# What a glycosyltransferase from *Acetivibrio thermocellus* asks of a minibinder

The target is a glycosyltransferase from *Acetivibrio thermocellus*. Every structure and every binding effect described here is a computed prediction, and none has been measured.

Target sequence: MGDIENTFKSFAKCKRDIQIIAVAGKNTALKKRLDSLAASFPMPVKIFGYTDSIPMLMDASDFIVTKPGAMTISEALVKRLPALIISPIPGQEERNEQFLVNSGAAVRIYKNTKIDSVLCQVYDNKLRYKQMKEIAGNLANPDSGRNILSLIEKLVNDNEKGLFKYSFNAF

Starting binder: GKRKRAVLTLPYLDENGYFRYFTVNAYYDEDTGRYEVYVYDYNDELIAEATLSEEKFKKFIKELKKFQ

Predicted starting complex, target first:
Amino acid sequence: MGDIENTFKSFAKCKRDIQIIAVAGKNTALKKRLDSLAASFPMPVKIFGYTDSIPMLMDASDFIVTKPGAMTISEALVKRLPALIISPIPGQEERNEQFLVNSGAAVRIYKNTKIDSVLCQVYDNKLRYKQMKEIAGNLANPDSGRNILSLIEKLVNDNEKGLFKYSFNAF
Amino acid sequence: GKRKRAVLTLPYLDENGYFRYFTVNAYYDEDTGRYEVYVYDYNDELIAEATLSEEKFKKFIKELKKFQ
């Protein structure tokens, strides 16, 4: 059973009054498996296949549960949507997870995580939830890469011993 | 000898909207009293390097920390 399915099952054990929106995308086999699992869930569940309404679904949500992929994370940050991180792929996703959790924009969860306890800590505490949303918004600066590179280039070029090998065309 | 003195990870959104990071490694050279600084992109490719005085290094790190 895959990580997404195990996480999905963990939310079924949640005793809080929650609603679940799941997006399987083009993975029709995953959608069928989630539909089958959801038949026994005690809370409202809506499972989408492919949809171009992801921004609207994020706007309707209080949290996103996701692997920390570069595009999905950036979309969530733009929406100021706190993340519950699952199953980072080694390498870039692990670095994304570590940064988001340490910054306070996300919380890491595992297959045996008690979802009720997580929501008690990060949703019922209104200050904590508000801070997670603010941090997400601060990380969502579309010019940040250009601004950081410009700072690095200026410092290196103003120092006659420095070398700068990067071009802004990579943005 | 040289000792590692700093590592910073700097998040950013690239031009296609992807969440990425730069990595900054810095080493202090006790023989020269200067810092050797290396900046890597999210593919771990070296994109910048510099040898900085302690004063310039501290200013550089202070400015970069604004992006953390």
């Amino acid at each position: 059973m895959g990580d997404i399915e195990n996480t999905f099952k963990s939310f079924a054990k949640c005793k809080r009054d929650i609603q679940i929106i799941a997006v399987a995308g083009k993975n029709t086999a995953l959608k069928k498996r989630l539909d089958s699992l959801a038949a026994s869930f005690p809370m409202p569940v809506k499972i989408f296949g492919y949809t171009d309404s992801i921004p609207m679904l994020m706007d309707a949500s209080d949290f996103i549960v996701t692997k920390p992929g570069a595009m999905t994370i950036s979309e969530a940050l733009v929406k100021r949507l706190p993340a519950l991180i699952i199953s980072p792929i080694p390498g870039q996703e692990e670095r994304n997870e570590q940064f988001l959790v340490n910054s306070g924009a996300a919380v890491r969860i595992y297959k045996n995580t008690k979802i009720d306890s997580v929501l008690c800590q990060v949703y019922d505490n209104k200050l904590r939830y508000k801070q997670m949303k603010e941090i997400a918004g601060n990380l969502a600066n579309p010019d940040s890469g250009r601004n950081i590179l410009s700072l690095i280039e200026k410092l290196v070029n103003d120092n006659e011993k420095g070398l700068f090998k990067y071009s802004f065309n990579a943005f | 000898g040289k000792r590692k003195r700093a590592v910073l990870t700097l998040p950013y959104l690239d031009e296609n909207g992807y969440f990425r990071y730069f990595t900054v490694n810095a080493y202090y050279d006790e023989d020269t009293g200067r810092y050797e600084v290396y900046v890597y992109d999210y593919n771990d490719e070296l994109i910048a390097e510099a040898t900085l005085s302690e004063e310039k290094f501290k200013k550089f790190i202070k400015e970069l920390k604004k992006f953390q």

## Strands 1 and 2, facing A70 and R95

Carrying T23Y + E36D, the binder is predicted to form an interaction with the target that matches that of the template, here the starting design. On strand 2, T23 has no steady contact, while Y23 hydrogen-bonds to the target's R95. Position 36, on strand 3, touches nothing either way and stays acidic. Nearby, the binder's Y21 gains a hydrogen bond to N96, but E15 loses F171 and the backbone of Y42 loses its hydrogen bond to Q92. Gains and losses may simply offset. Only a design predicted to beat the template replaces it, so the starting design stays.

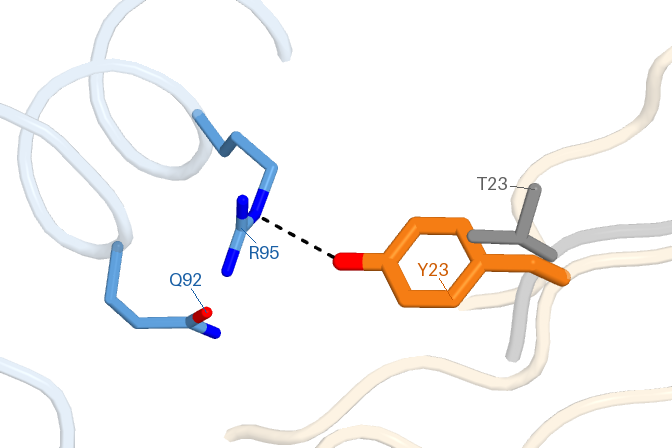
Close-up of T23Y near target residues Q92 and R95, with the old side chain in gray, the new one in orange and the target in blue. Throughout, dashed lines are the polar contacts of just the one model drawn; a bond that most other predictions lack is treated as absent in the text.

The next design has L10A + Y18Q, and the binder is now predicted to bind the target far less readily. In the template, L10 on strand 1 sits against I148, and Y18 on strand 2 covers A70 and M71. The model finds no clear placement for the edited binder, so its new contacts can't be read. A likely reason is lost greasy surface: alanine is smaller than leucine, and glutamine is more polar than tyrosine. The two edits can't be separated, and the template is unchanged.

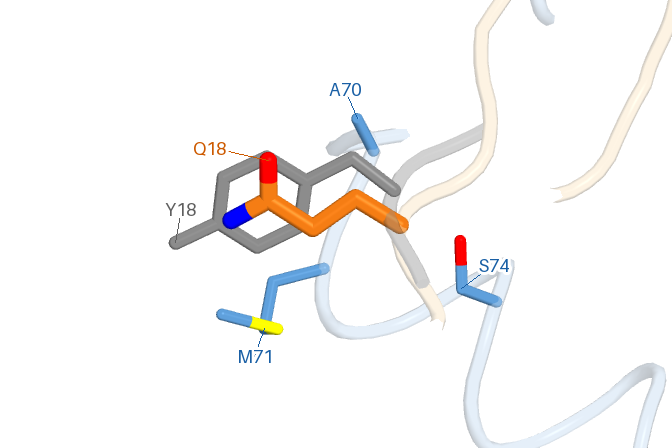
Close-up of Y18Q near target residues A70, M71 and S74.

## Strand 4 and the helix, facing L163 and K154

As a variant of the template, D41M + E49N is a weaker predicted binder of the target. D41 lies in a loop without a steady contact. E49, on strand 4, pairs backbone to backbone with L163 and also rests its side chain there. The edited binder has no reliable modelled position, so the cause stays open; asparagine's shorter side chain may cover L163 less well. The starting design remains the template.

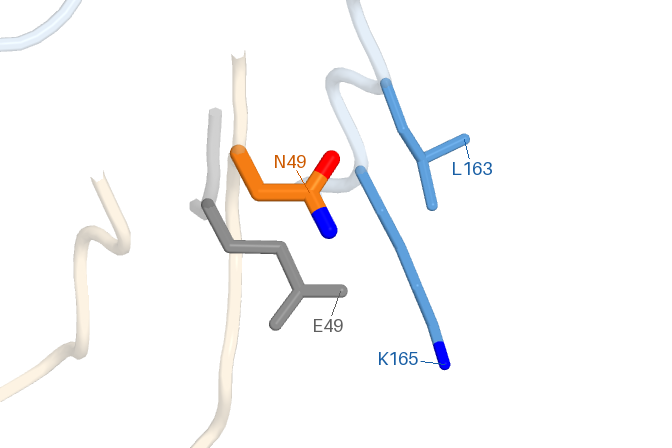
Close-up of E49N near target residues L163 and K165.

Model output for R34K + F60Y: improved predicted binding to the target. K34, on strand 3, makes no steady contact, just like R34. On the helix, F60 touches I152 and L155, whereas Y60 meets L151, K154, L155 and D158. Its side chain also hydrogen-bonds to the backbone of K154 and to D158, and the binder's K56 gains a salt bridge with D158. The tyrosine probably helps by keeping an aromatic ring while adding a polar hydroxyl. Both edits are carried forward.

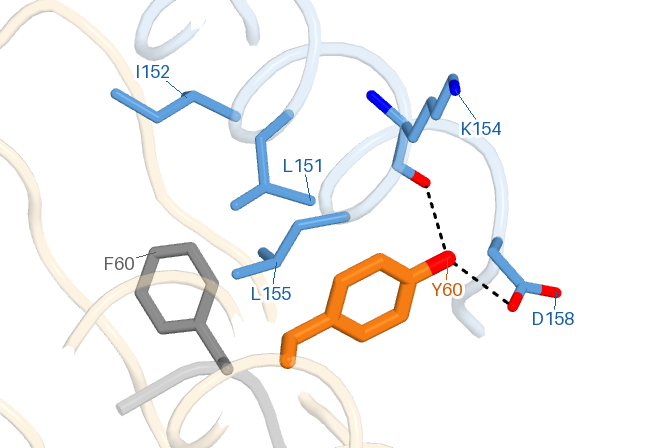
Close-up of F60Y near target residues L151, I152, K154, L155 and D158.

Predicted binding after E49L + Y60F is far weaker. This design takes the helix position back to phenylalanine, which has no hydroxyl to replace Y60's hydrogen bonds to D158 and the K154 backbone. At the same time, strand 4 swaps a charged side chain for a greasy one beside L163. The model gives no dependable placement, and either edit could contribute. The template keeps E49 and Y60.

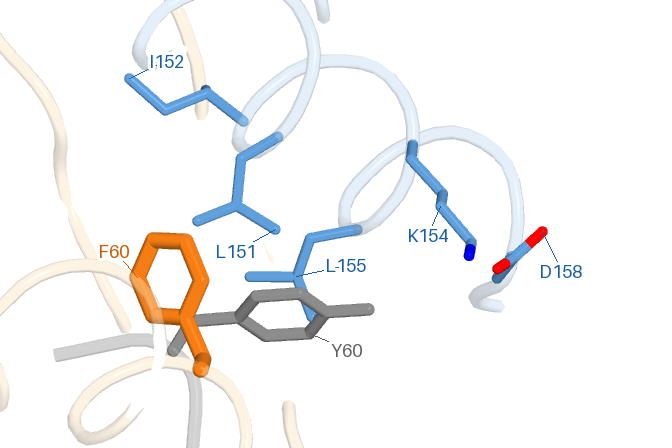
Close-up of Y60F near target residues L151, I152, K154, L155 and D158.

## Strand 1 and the helix, facing S144 and L151

It is Y12W + Y42K + L64H + F67L that is being evaluated, and the resulting binder is predicted to be a far looser binder of the target than the template. All four positions touch the target beforehand: Y12 meets S144 and G145, Y42 meets Q92, L64 meets L151, and F67 meets N147, I148 and L151. Afterwards the pose is too uncertain to read. Lost aromatic surface at 42 and 67, and a more polar residue at 64, may all matter, but no single edit can be blamed. The template stands.

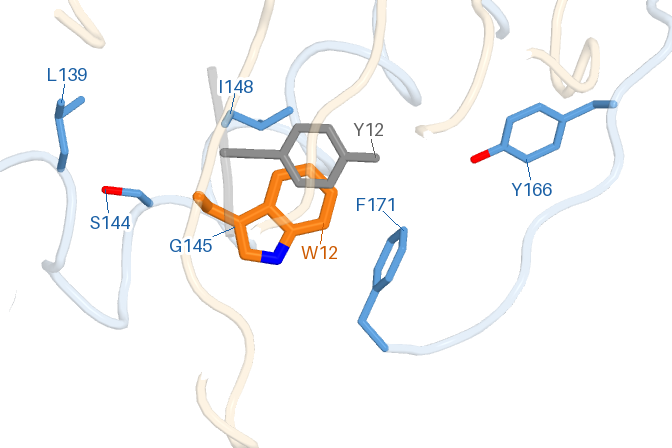
Close-up of Y12W near target residues L139, S144, G145, I148, Y166 and F171.

## Strand 2, facing A70 and N96

Carrying Y18G + E36D, the binder is predicted to form an interaction with the target that is stronger than that of the template. Y18 covers A70 and M71; G18 only grazes them and S74. Yet its neighbor F19 gains contact with S74 and L100, and R20 reaches A70, while F67 loses L151. Removing the bulky tyrosine may let F19 fit more closely. D36 still touches nothing, though its share of the gain isn't isolated. Both edits join the template.

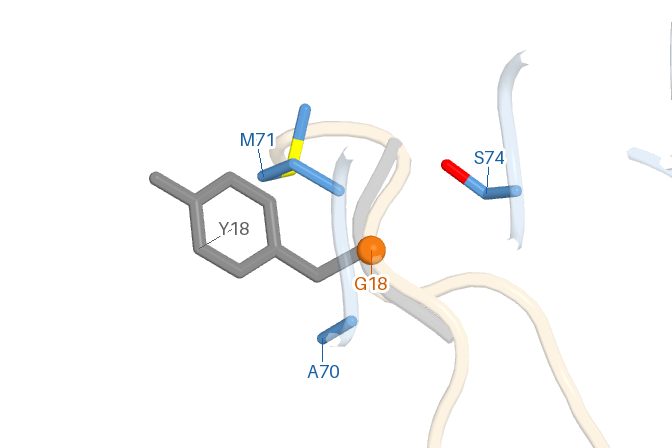
Close-up of Y18G near target residues A70, M71 and S74.

With F19A + Y60A, the binder is now predicted to bind the target far less readily. F19 pairs its backbone with that of A70, and its ring touches A70, I73, S74, L77, N96, F99 and L100. Y60 supplies the helix's contacts and hydrogen bonds around K154 and D158. Alanine is too small to replace either ring, which probably explains much of the loss, although the edited pose is unclear and the two effects are mixed. Neither edit is kept.

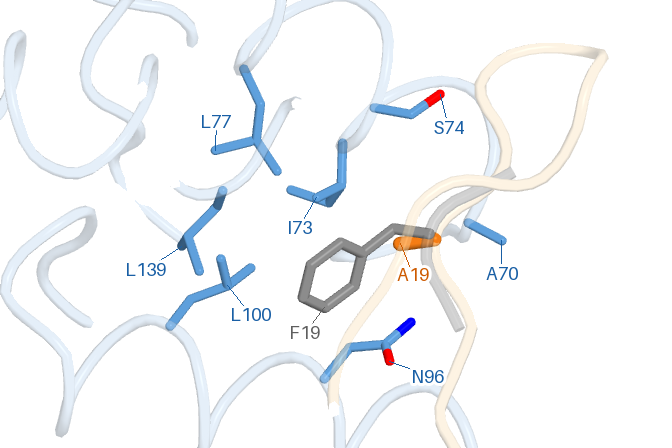
Close-up of F19A, with the variant laid onto the earlier design's pose, near target residues A70, I73, S74, L77, N96, L100 and L139.

## Strand 1 and the first loop, facing S74 and S144

As a variant of the template, L13M + N16Q + L52M + L64A is a weaker predicted binder of the target. M13 keeps A140 and its backbone hydrogen bond to S144, trading N141 for S74 and L77. Q16 brushes M71 just as N16 does. M52 holds N159 but loses L155, and A64 has only slight contact with L151. Elsewhere, L10 loses I148 and Y60 loses its hydrogen bond to the K154 backbone, while F22 gains I152. The smaller side chain at 64 is one plausible cause among several. The template is unchanged.

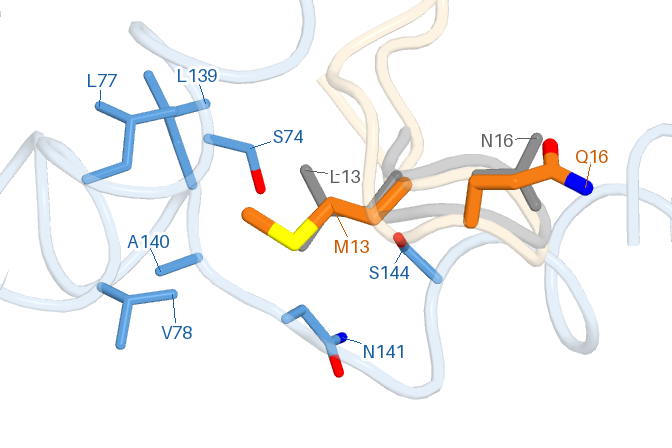
Close-up of L13M and N16Q near target residues S74, L77, V78, L139, A140, N141 and S144.

Model output for E15P + T23Y: improved predicted binding to the target. Position 15, in the loop between strands 1 and 2, has no steady contact before or after, and Y23 only skims R95. Y21 gains contact and a hydrogen bond with N96, and L13 gains S74. Against that, the backbones of L13 and G17 lose hydrogen bonds to S144 and S74, and F19 loses S74. These mixed contacts don't explain the gain. Both edits are carried forward.

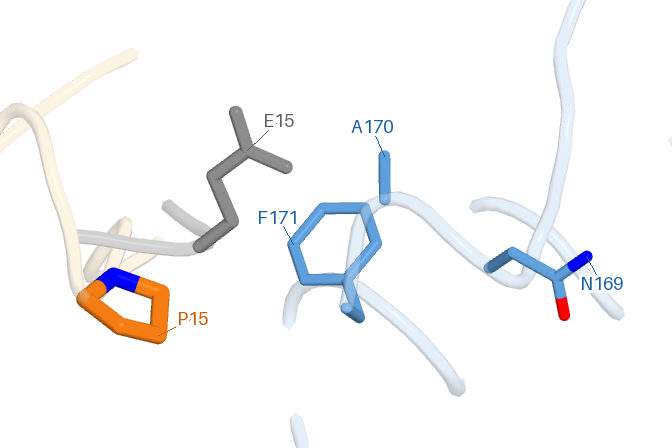
Close-up of E15P near target residues N169, A170 and F171.

## Strands 1, 2 and 4, facing F99 and N159

Predicted binding after P11Y + G18Y + A50R + T51V is far weaker, even though new contacts appear. Y11 hydrogen-bonds to N96 but loses L139, Y18 again covers A70 and M71, and R50 hydrogen-bonds to the backbones of V156, D158 and F164. In exchange, position 51 loses its backbone hydrogen bonds to N159 and K161, T9 loses F99, and Y21 loses its hydrogen bond to N96. The larger side chains at 11, 18 and 50 may disturb the fit, but the edits can't be ranked. The template stays.

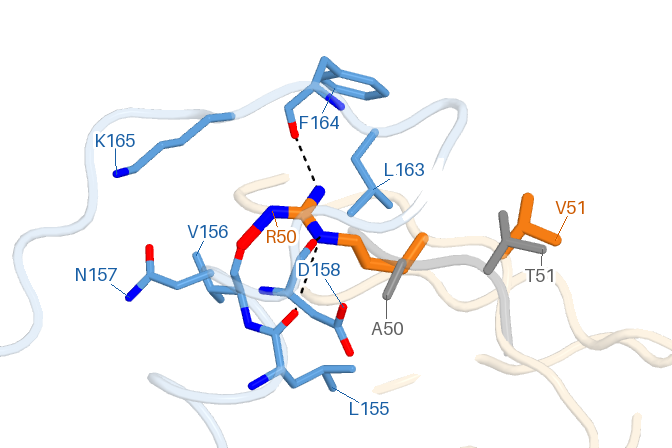
Close-up of A50R and T51V near target residues L155, V156, N157, D158, L163, F164 and K165.

It is T9Y + F19A that is being evaluated, and the resulting binder is predicted to be a far looser binder of the target than the template. T9 touches F99, and Y9 does not. A19 keeps F99 but loses the side-chain contacts with A70, I73, L77 and L100; its backbone now hydrogen-bonds to Q92 and N96 instead of pairing with A70. L13 also leaves S74 and A140. Alanine is probably too small for the greasy surface F19 covers. The template keeps T9 and F19.

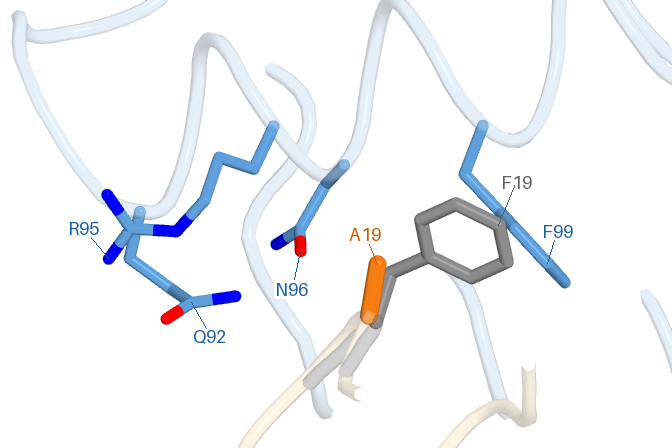
Close-up of F19A, with the old binder laid onto the new pose, near target residues Q92, R95, N96 and F99.

## The helix and its neighbors, facing K154 and N147

Carrying G18P + Y60L, the binder is predicted to form an interaction with the target that is far weaker than that of the template. G18 makes only light contact with A70, M71 and S74, while Y60 is heavily engaged with K154, L155 and D158. The new pose can't be trusted in detail. Leucine is greasy but has no hydroxyl, so it can't restore Y60's hydrogen bonds; the bulkier proline may also contribute. Both edits are dropped.

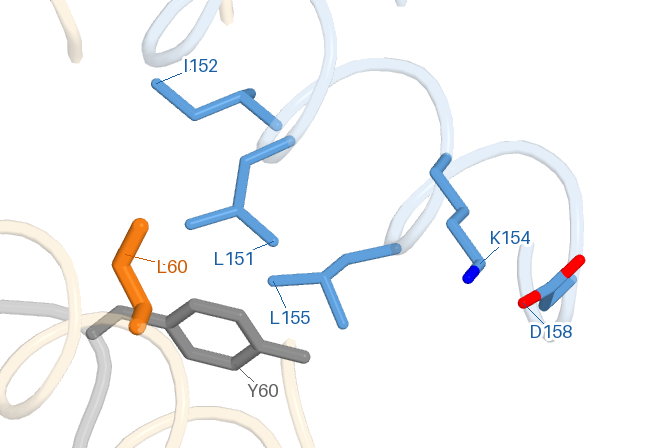
Close-up of Y60L near target residues L151, I152, K154, L155 and D158.

The next design has Y12M + E63R, and the binder is now predicted to bind the target far less readily. M12 keeps F171 and gains Y166, but loses S144 and G145. On the helix, R63 still touches L151, yet it brings a positive charge close to the target's K154, and K56 loses its salt bridge with D158. Repulsion between like charges is a reasonable suspect, with the change at 12 as a possible partner. The template is unchanged.

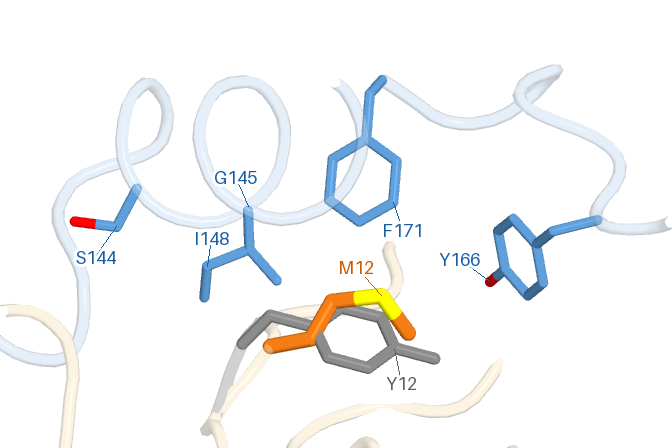
Close-up of Y12M near target residues S144, G145, I148, Y166 and F171.

As a variant of the template, V7N + E55K + K58N + F67Y is a stronger predicted binder of the target. Positions 7, 55 and 58 make no steady contact before or after. Near the end of the helix, F67 touches N147 and I148; Y67 adds S144 and L151, plus a hydrogen bond to N147. I47 loses its backbone pairing with K165 and its contact with Y166. The added hydroxyl at 67 offers the clearest reason, though the other edits aren't ruled out. All four enter the template.

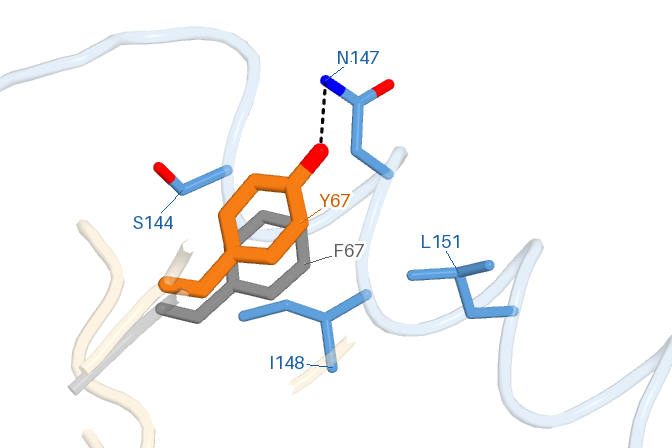
Close-up of F67Y near target residues S144, N147, I148 and L151.

Model output for D36E + Y60F: severely impaired predicted binding to the target. Position 36 remains acidic and out of contact. F60 touches L151 and L155 but loses K154, D158 and both hydrogen bonds. The missing hydroxyl is the likelier cause, since position 36 touches nothing, but the pair was not split. The template keeps D36 and Y60.

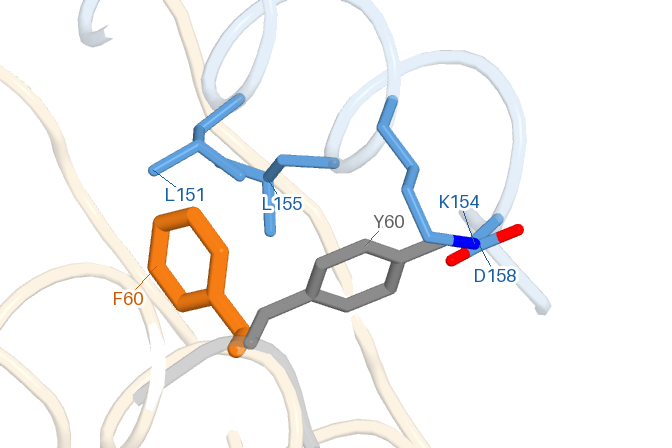
Close-up of Y60F near target residues L151, K154, L155 and D158.

## Strand 2, the second loop and the helix end, facing R95 and N147

Predicted binding after G18D + D44N is far weaker. D18 loses even the light contact that glycine has with A70, M71 and S74. D44, in a loop, forms a salt bridge with the target's R95; neutral asparagine can't, and N44 makes no steady contact. Y67 also loses its hydrogen bond to N147. The lost charge pairing is a sensible explanation, but the change at 18 comes with it. Neither edit is kept.

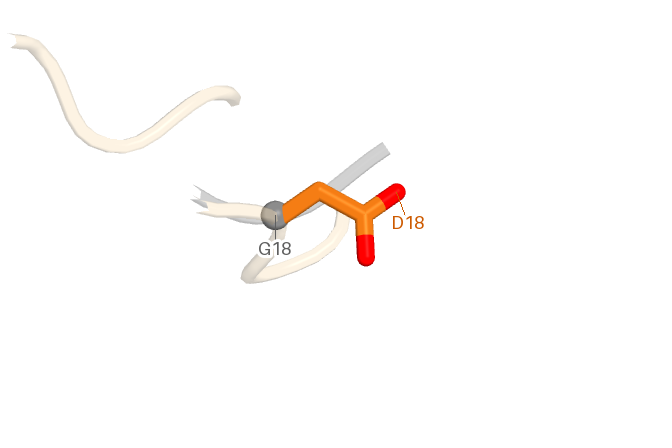
Close-up of G18D, with the old binder laid onto the new pose and no target residue close enough to be drawn.

It is G18S + Y67T that is being evaluated, and the resulting binder is predicted to be a far looser binder of the target than the template. Y67 touches S144, N147, I148 and L151 and hydrogen-bonds to N147. Threonine has a hydroxyl but no aromatic ring and much less reach, so it probably can't cover the same surface. The model gives no clear pose, and serine at 18 may share the blame. The template stands.

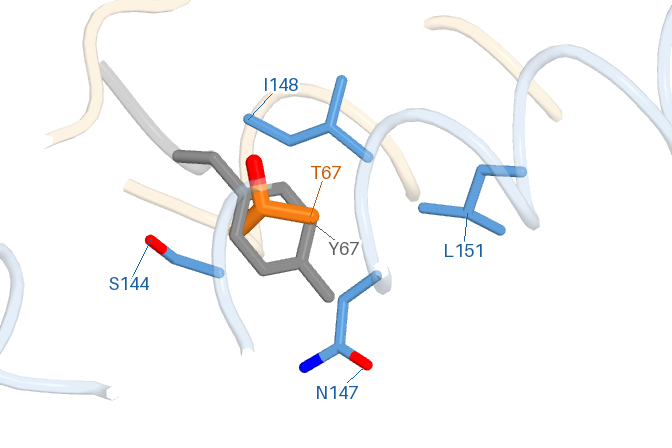
Close-up of Y67T near target residues S144, N147, I148 and L151.

## The best design

The overall best is the template that has stood since V7N + E55K + K58N + F67Y. It also carries R34K, F60Y, Y18G, E36D, E15P and T23Y, and is predicted to bind far more strongly than the starting design.

Final binder: GKRKRANLTLPYLDPNGGFRYFYVNAYYDEDTGKYDVYVYDYNDELIAEATLSEKKFNKYIKELKKYQ

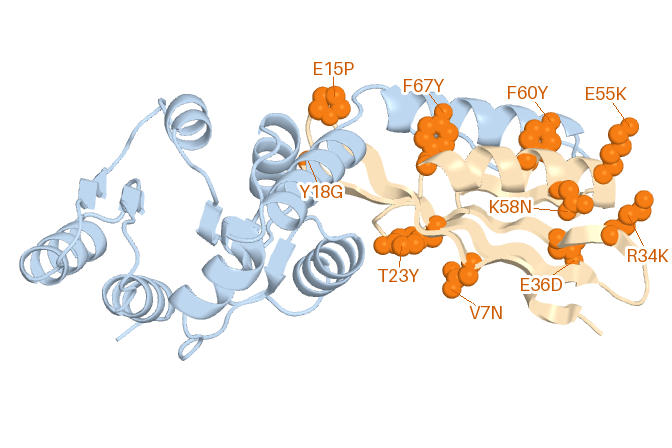
The whole final complex, with the target in pale blue, the binder in pale orange and the side chains that differ from the start as orange spheres.

## What this target wants from a binder

The predictions favor a helix that is both aromatic and polar. Position 60 wants tyrosine, to reach L155, D158 and the K154 backbone; designs with phenylalanine, leucine or alanine there all fall far behind, always alongside another edit. Position 67 also seems to favor tyrosine, beside N147 and I148. L64 suits greasy L151, and position 63 is better without a positive charge near K154.

On strand 2, F19 fills the greasy patch of A70, I73, L77, F99 and L100, and both designs that cut it to alanine fare badly. Next to it, position 18 favors glycine: tyrosine, proline, aspartate and serine each accompany a large predicted loss when they replace it, though never alone.

Around this core, the predictions favor keeping L10 against I148, Y12 near S144 and G145, and an acid at 44 to pair with R95. What to avoid is shrinking the large contact residues, adding bulk at 18, or trading a well-placed charge or hydroxyl for a side chain that can't do its job.